# Antibody mutations against a RecG C-terminal domain-containing protein

The target is a bacterial ATP-dependent DNA helicase RecG C-terminal domain-containing protein, or possibly one domain of it: MIKTIYQDKYNPNKTWEVTSMSHGFYLKQFICNKQFGRGLRTTREYIKSIGILDMKIITRWEEPER

The starting antibody Fv, numbered sequentially along each chain: VH: QVQLQESGPGLVKPSETLSLTCTVSGSSLTGYDWHWVRQPPGKGLEGLGVINPSGFTEYNSALMSRVTISKDNSKSQVSLKMSSLTAADTAVYYCARDDFVTQDYVWGQGTTVTVSS VL: DIQMTQSPSSLSASLGDRVTISCSASQGINLNVNWYQQKPDGTVKLLIYYNSLLASGVPSRFSGSGSGTDYTLTISSLQPEDIATYYCQQDYGELLTFGGGTKLEIK

Every structure and binding outcome here comes from prediction, not measurement.

Mutant 1. Heavy S54W ranks worse than the starting design, which remains the parent. In CDR-H2, the serine rests against target T42 and hydrogen bonds to it. Tryptophan replaces the small hydroxyl with a large ring system that may not fit beside this strand, although the mutant's pose is too uncertain to show a clash.

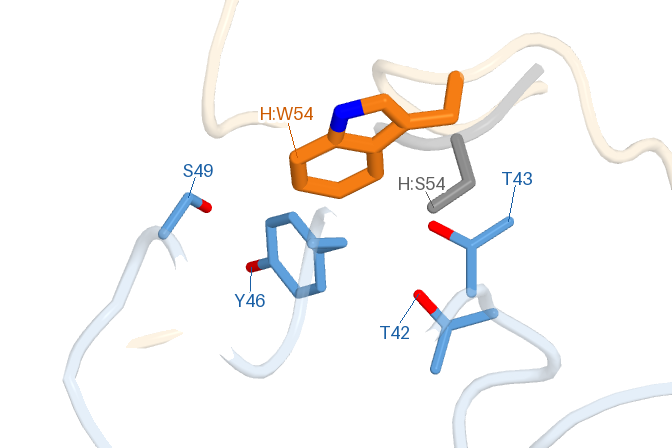
Heavy S54W laid onto the parent's pose near target T42 and Y46, with the old side chain gray, the new one orange and target residues blue. Here and below, any dashes link polar atoms that lie close in one sampled model; the text counts only contacts that most of the models share.

Mutant 2. Light G93E ranks about level with the parent and is not kept. The CDR-L3 glycine only grazes target R38, as does the glutamate, while neighboring light E94 comes to rest against that arginine. The added acid forms no salt bridge, which may be why it brings no advantage.

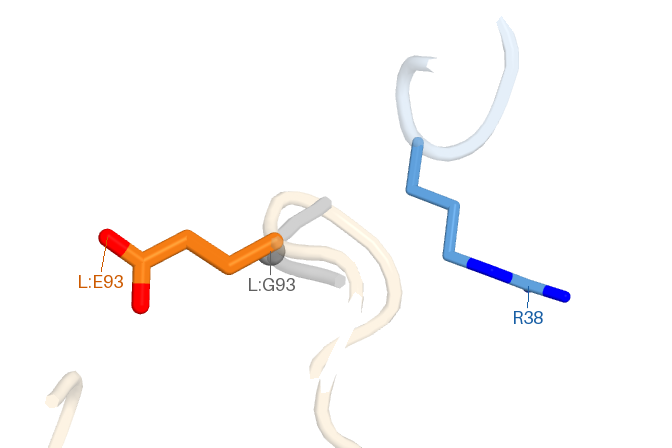
Light G93E beside target R38.

Mutant 3. Light Y50R + light D91N is predicted to bind far more weakly. In the parent, the CDR-L2 tyrosine lies against target F36, and the CDR-L3 aspartate holds target R38 through a salt bridge and a hydrogen bond between backbones. The mutations remove an aromatic partner for the phenylalanine and a countercharge for the arginine. Either loss could matter, and no reliable pose emerges.

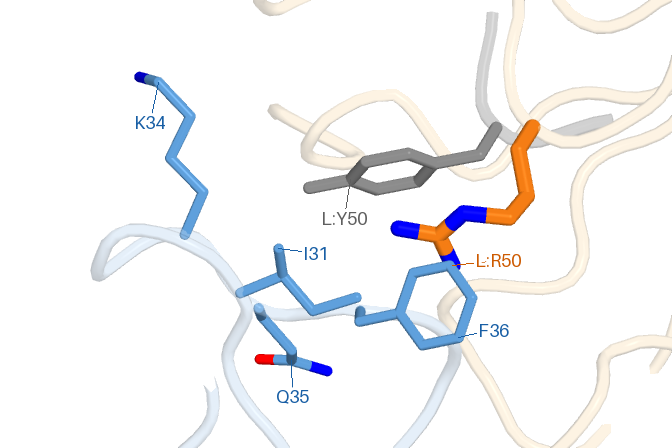
Light Y50R laid onto the parent's pose near target K34, Q35 and F36.

Mutant 4. Heavy F100W + light Y50R underperforms severely in silico. The parent's CDR-H3 phenylalanine nestles against target L27 and L40, its backbone hydrogen bonded to target Q29. Tryptophan may crowd that hydrophobic patch, while arginine again takes an aromatic neighbor from target F36. The mutant cannot be placed with confidence. Sharing light Y50R with mutant 3 makes that mutation suspect but does not isolate it.

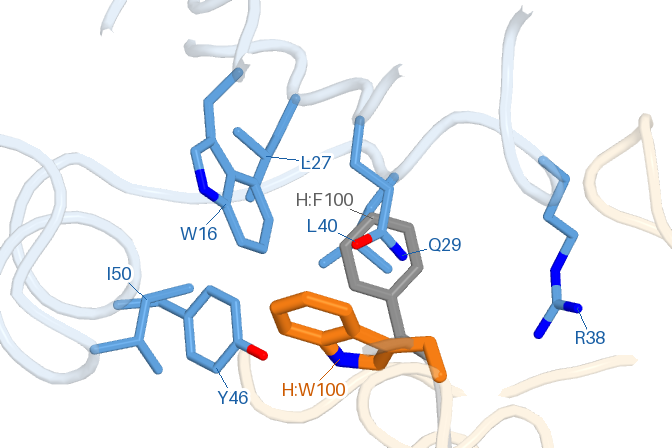
Heavy F100W laid onto the parent's pose among target W16, L27, Q29 and L40.

Mutant 5. Heavy D33S ranks far better and becomes the parent. This CDR-H1 position gives up a salt bridge with target R38 for a glancing contact with target L40, and heavy V101 gains contact with target I50. Since heavy D98 and light D91 already pair with the arginine, another carboxylate may cost more in desolvation and repulsion between acids than it returns.

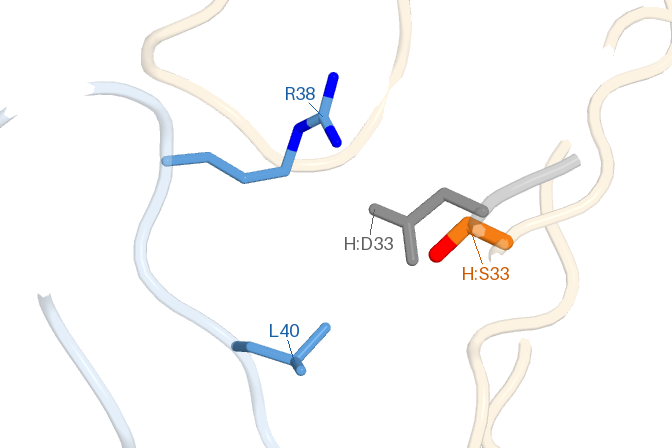
Heavy D33S with target R38 and L40.

Mutant 6. Heavy P53V + heavy Q103L is predicted to bind more tightly, and both mutations are carried forward. In CDR-H2, valine meets target L40 and Y46 just as proline does. In CDR-H3, leucine keeps the glutamine's contact with target F36 and extends it to G37, plausibly a better nonpolar match for this loop. The gain comes despite lost packing of heavy F100 with target Q29, heavy V101 with target I50 and light Y49 with target F36. This comparison alone cannot apportion the credit.

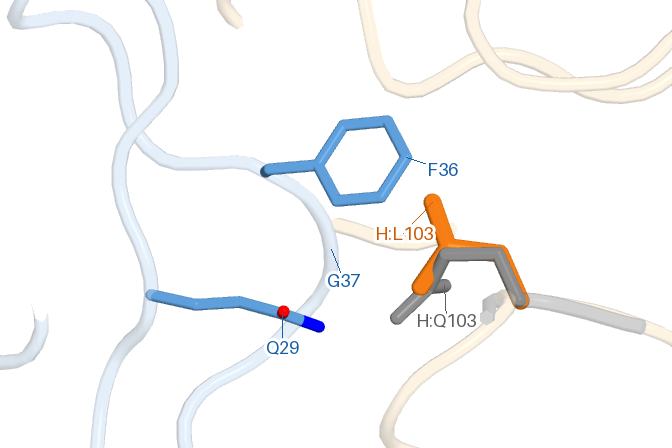
Heavy Q103L with target Q29, F36 and G37.

Mutant 7. For heavy L103S, the predicted effect is negative. Serine still reaches target F36 but loses the leucine's contact with target G37. A short polar side chain probably covers this loop less well, and leucine stays.

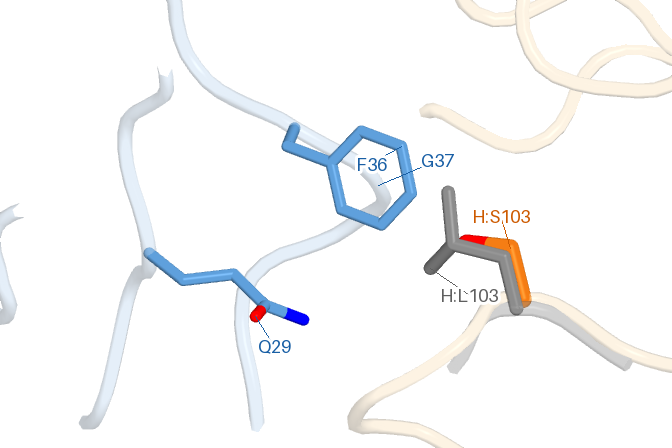
Heavy L103S with target Q29, F36 and G37.

Mutant 8. Light N32S + light Y92I leaves the ranking essentially unchanged and is not adopted. The CDR-L1 asparagine hydrogen bonds to the backbone of target Q35 and G37 and leans on the latter, which serine merely brushes. In CDR-L3, the tyrosine's packing against target Q35 gives way to marginal contacts with target R38 and G39. CDR-L2 may compensate: light Y50 now lies against target Q35 and bonds to its backbone, and light L53 meets target F36.

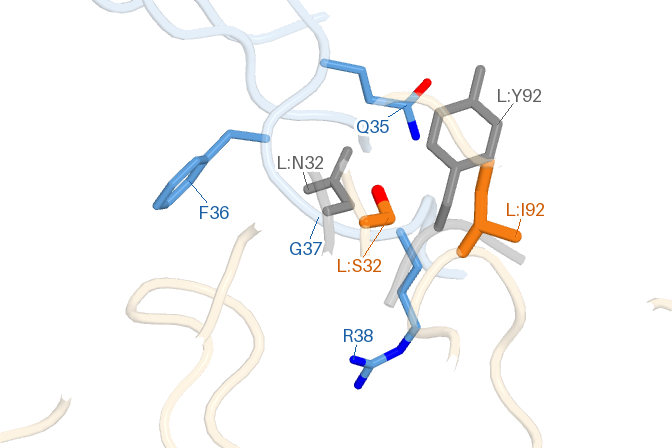
Light N32S + light Y92I beside target Q35, F36, G37 and R38.

Mutant 9. Light D91K ranks far worse. The aspartate's salt bridge and backbone hydrogen bond with target R38 are replaced by a positive charge next to that arginine, making repulsion the likely cause. Heavy Y105 also loses its hydrogen bond to the arginine, and target Q35 loses its bond from light N32 and its packing with light Y92. A new salt bridge from light E94 to target R38 does not rescue the mutant.

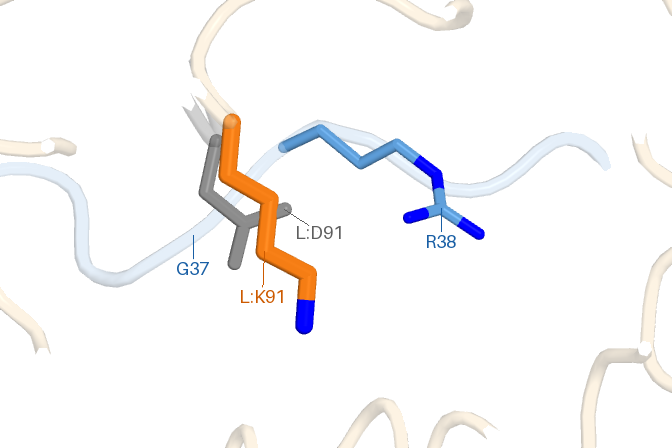
Light D91K with target G37 and R38.

Mutant 10. Heavy F56D has a strongly negative predicted effect. The CDR-H2 phenylalanine lies across target R41 and T42, whereas aspartate scarcely reaches the arginine and forms no salt bridge. Hydrogen bonds from heavy S54 to target T42 and heavy Y105 to target R38 disappear, though CDR-H3 gains some packing. A broad ring seems to serve this strand better than an opposite charge.

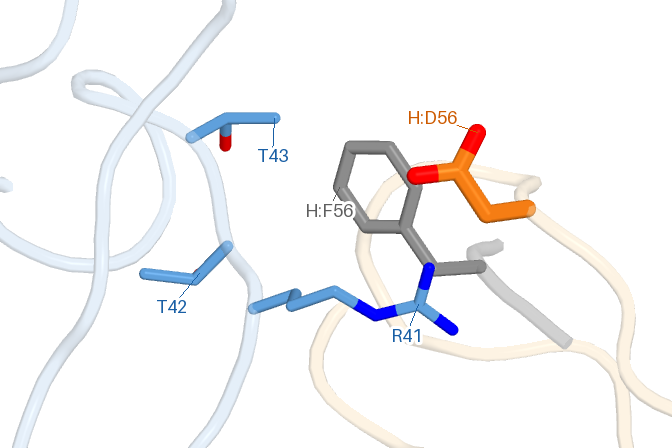
Heavy F56D with target R41, T42 and T43.

Mutant 11. With heavy L103Y, the antibody is predicted to bind much more weakly. Tyrosine covers target F36 and G37 as leucine does, but the backbone of nearby heavy V101 loses its hydrogen bond to target Q29. The larger ring may push CDR-H3 out of position. Together with the serine result, this suggests a site suited to a nonpolar side chain of middling size.

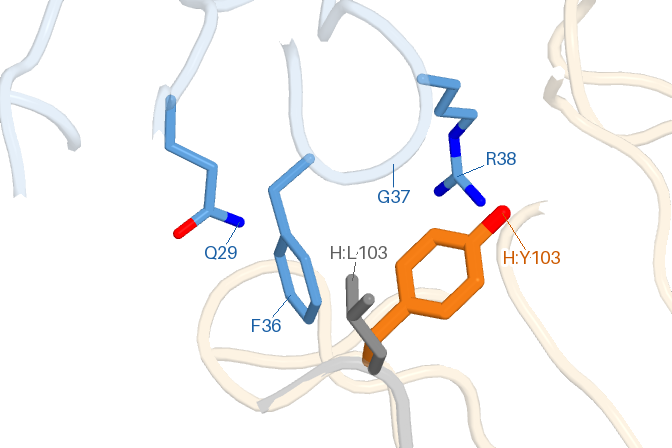
Heavy L103Y with target Q29, F36, G37 and R38.

Mutant 12. Heavy V53P, which restores the starting residue, underperforms the parent in silico. Both side chains contact target L40 and Y46, and heavy F100 even gains contact with target G39, so the contacts do not explain the decline. The reversion does show that valine makes its own contribution when heavy L103 is present.

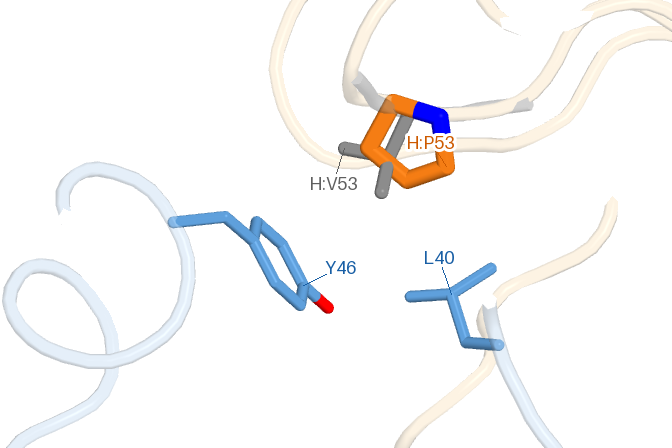
Heavy V53P with target L40 and Y46.

Mutant 13. Heavy F56S ranks much worse. Where the ring covers target R41 and T42, serine finds no lasting partner, and the binding pose moves. Heavy N52 loses its hold on target L40 and the backbone of target R41, and heavy V53 parts from target Y46. As with aspartate, a small polar replacement disturbs neighboring contacts, suggesting that the ring helps seat CDR-H2.

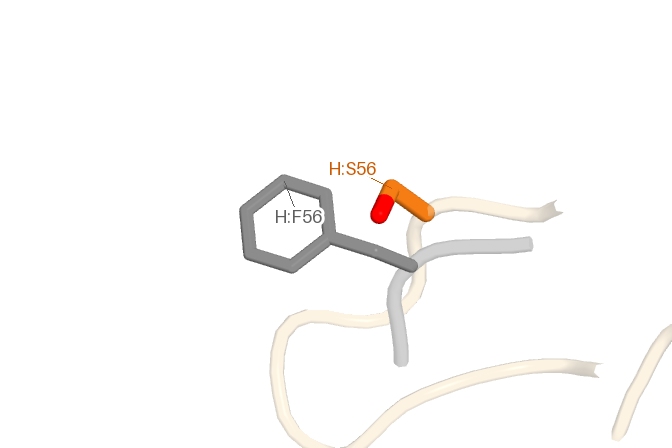
Heavy F56S, with the parent antibody laid onto the mutant's pose.

Mutant 14. Light Y92W outperforms the parent in silico and takes its place. Tryptophan keeps the tyrosine's packing against target Q35, and light Y50 gains a hydrogen bond to that residue's backbone. The broader ring may settle the light chain more snugly on the loop. The same bond appears in mutant 8 without a net gain, but there other contacts are sacrificed.

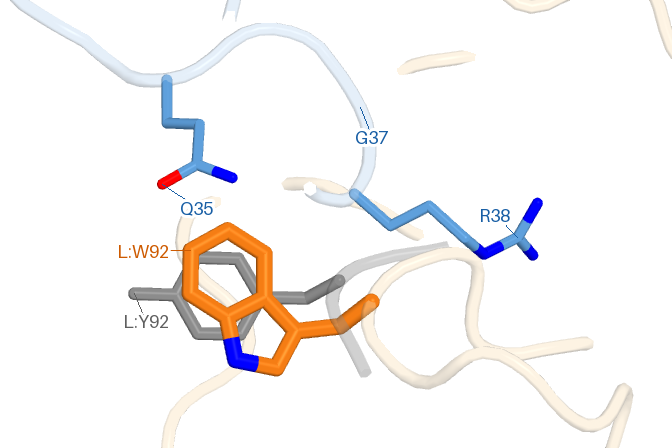
Light Y92W with target Q35, G37 and R38.

Mutant 15. The predicted effect of light E94Q is neutral, and the parent stands. This CDR-L3 glutamate sits at the fringe of target R38, G39 and R41, while glutamine hydrogen bonds to the backbone of target G39. The new bond may simply offset a lost attraction to the nearby arginines.

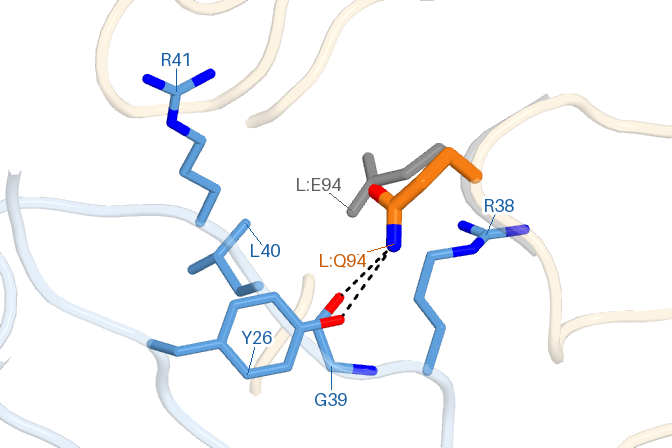
Light E94Q with target R38, G39, L40 and R41.

Mutant 16. Light G93E, now made in the current parent, again ranks about the same and is not kept. Here the glycine's backbone hydrogen bonds to target R38, whereas glutamate makes only slight contact. Light E94 once more settles against the arginine, perhaps balancing the loss.

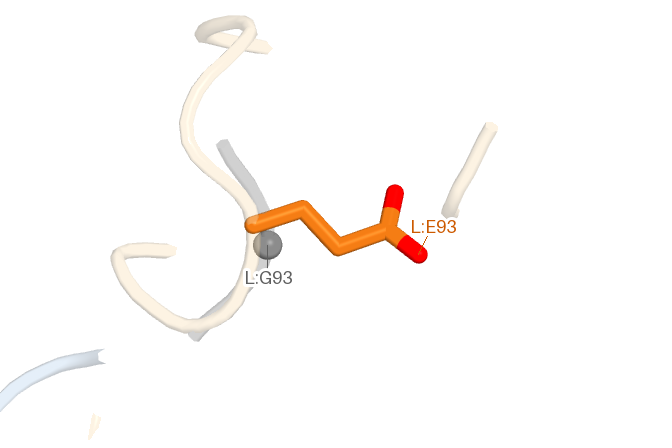
The light G93E mutation in close-up.

Mutant 17. Heavy N52G + light N32G is predicted to bind far more weakly. In the parent, heavy N52 rests on target L40 and bonds to the backbone of target R41, while light N32 rests on target G37 and bonds to its backbone. Neither glycine holds a stable contact. The antibody shifts, heavy S54 loses its bond to target T42, heavy F56 slips off that residue, and heavy Y105 loses its bond to target R38. One or both asparagines probably help fix the pose.

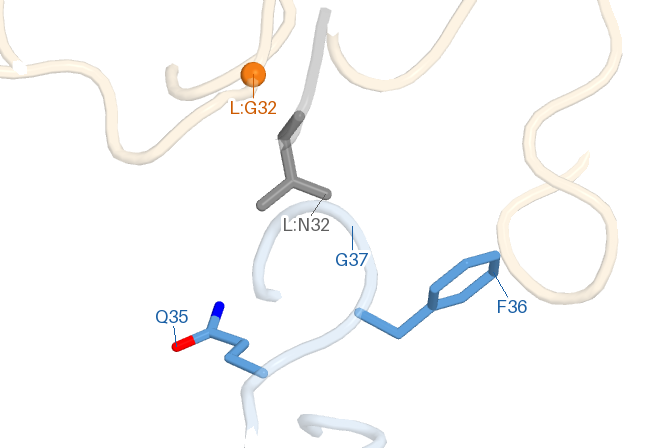
Light N32G with target Q35, F36 and G37.

The best design overall is mutant 14, carrying heavy D33S + heavy P53V + heavy Q103L + light Y92W. It ranks far better than the start, and its interface is predicted with confidence.

Its sequence: VH: QVQLQESGPGLVKPSETLSLTCTVSGSSLTGYSWHWVRQPPGKGLEGLGVINVSGFTEYNSALMSRVTISKDNSKSQVSLKMSSLTAADTAVYYCARDDFVTLDYVWGQGTTVTVSS VL: DIQMTQSPSSLSASLGDRVTISCSASQGINLNVNWYQQKPDGTVKLLIYYNSLLASGVPSRFSGSGSGTDYTLTISSLQPEDIATYYCQQDWGELLTFGGGTKLEIK

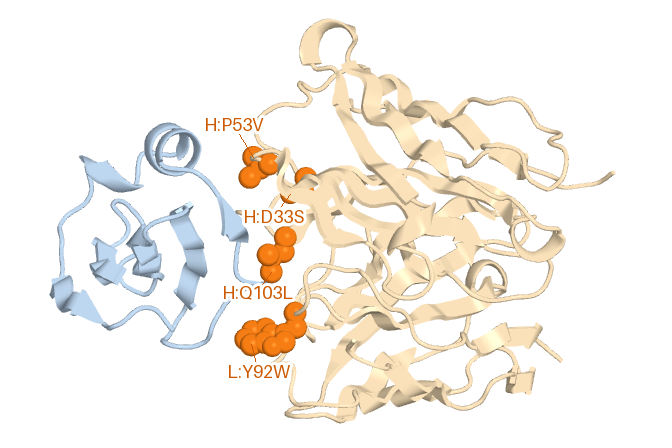
The final complex, with the target pale blue, the antibody pale orange and the side chains that differ from the start as orange spheres.

The predictions favor a binder that grips the target's loop and strand from Q35 to T42. At the center, target R38 pairs with heavy D98 and light D91 and hydrogen bonds to heavy Y105. Further acid is not rewarded: serine is much preferred to aspartate at heavy 33, and adding a charge at light 93 or removing one at light 94 makes little difference.

Around this center, the predictions favor well-sized nonpolar and aromatic side chains: valine at heavy 53 against target L40 and Y46, phenylalanine at heavy 56 over target R41 and T42, leucine at heavy 103 on target F36 and G37, and tryptophan at light 92 on target Q35. Heavy F100 and V101 add hydrophobic packing and backbone bonds to target Q29, light Y50 meets target F36, and heavy N52 and light N32 bond to the target's backbone, though none of these is tested alone.

The changes to avoid, on these predictions, are a positive charge at light 91, small polar residues at heavy 56 or 103, bulky rings at heavy 54 or 103, and the removal of heavy N52 and light N32 together.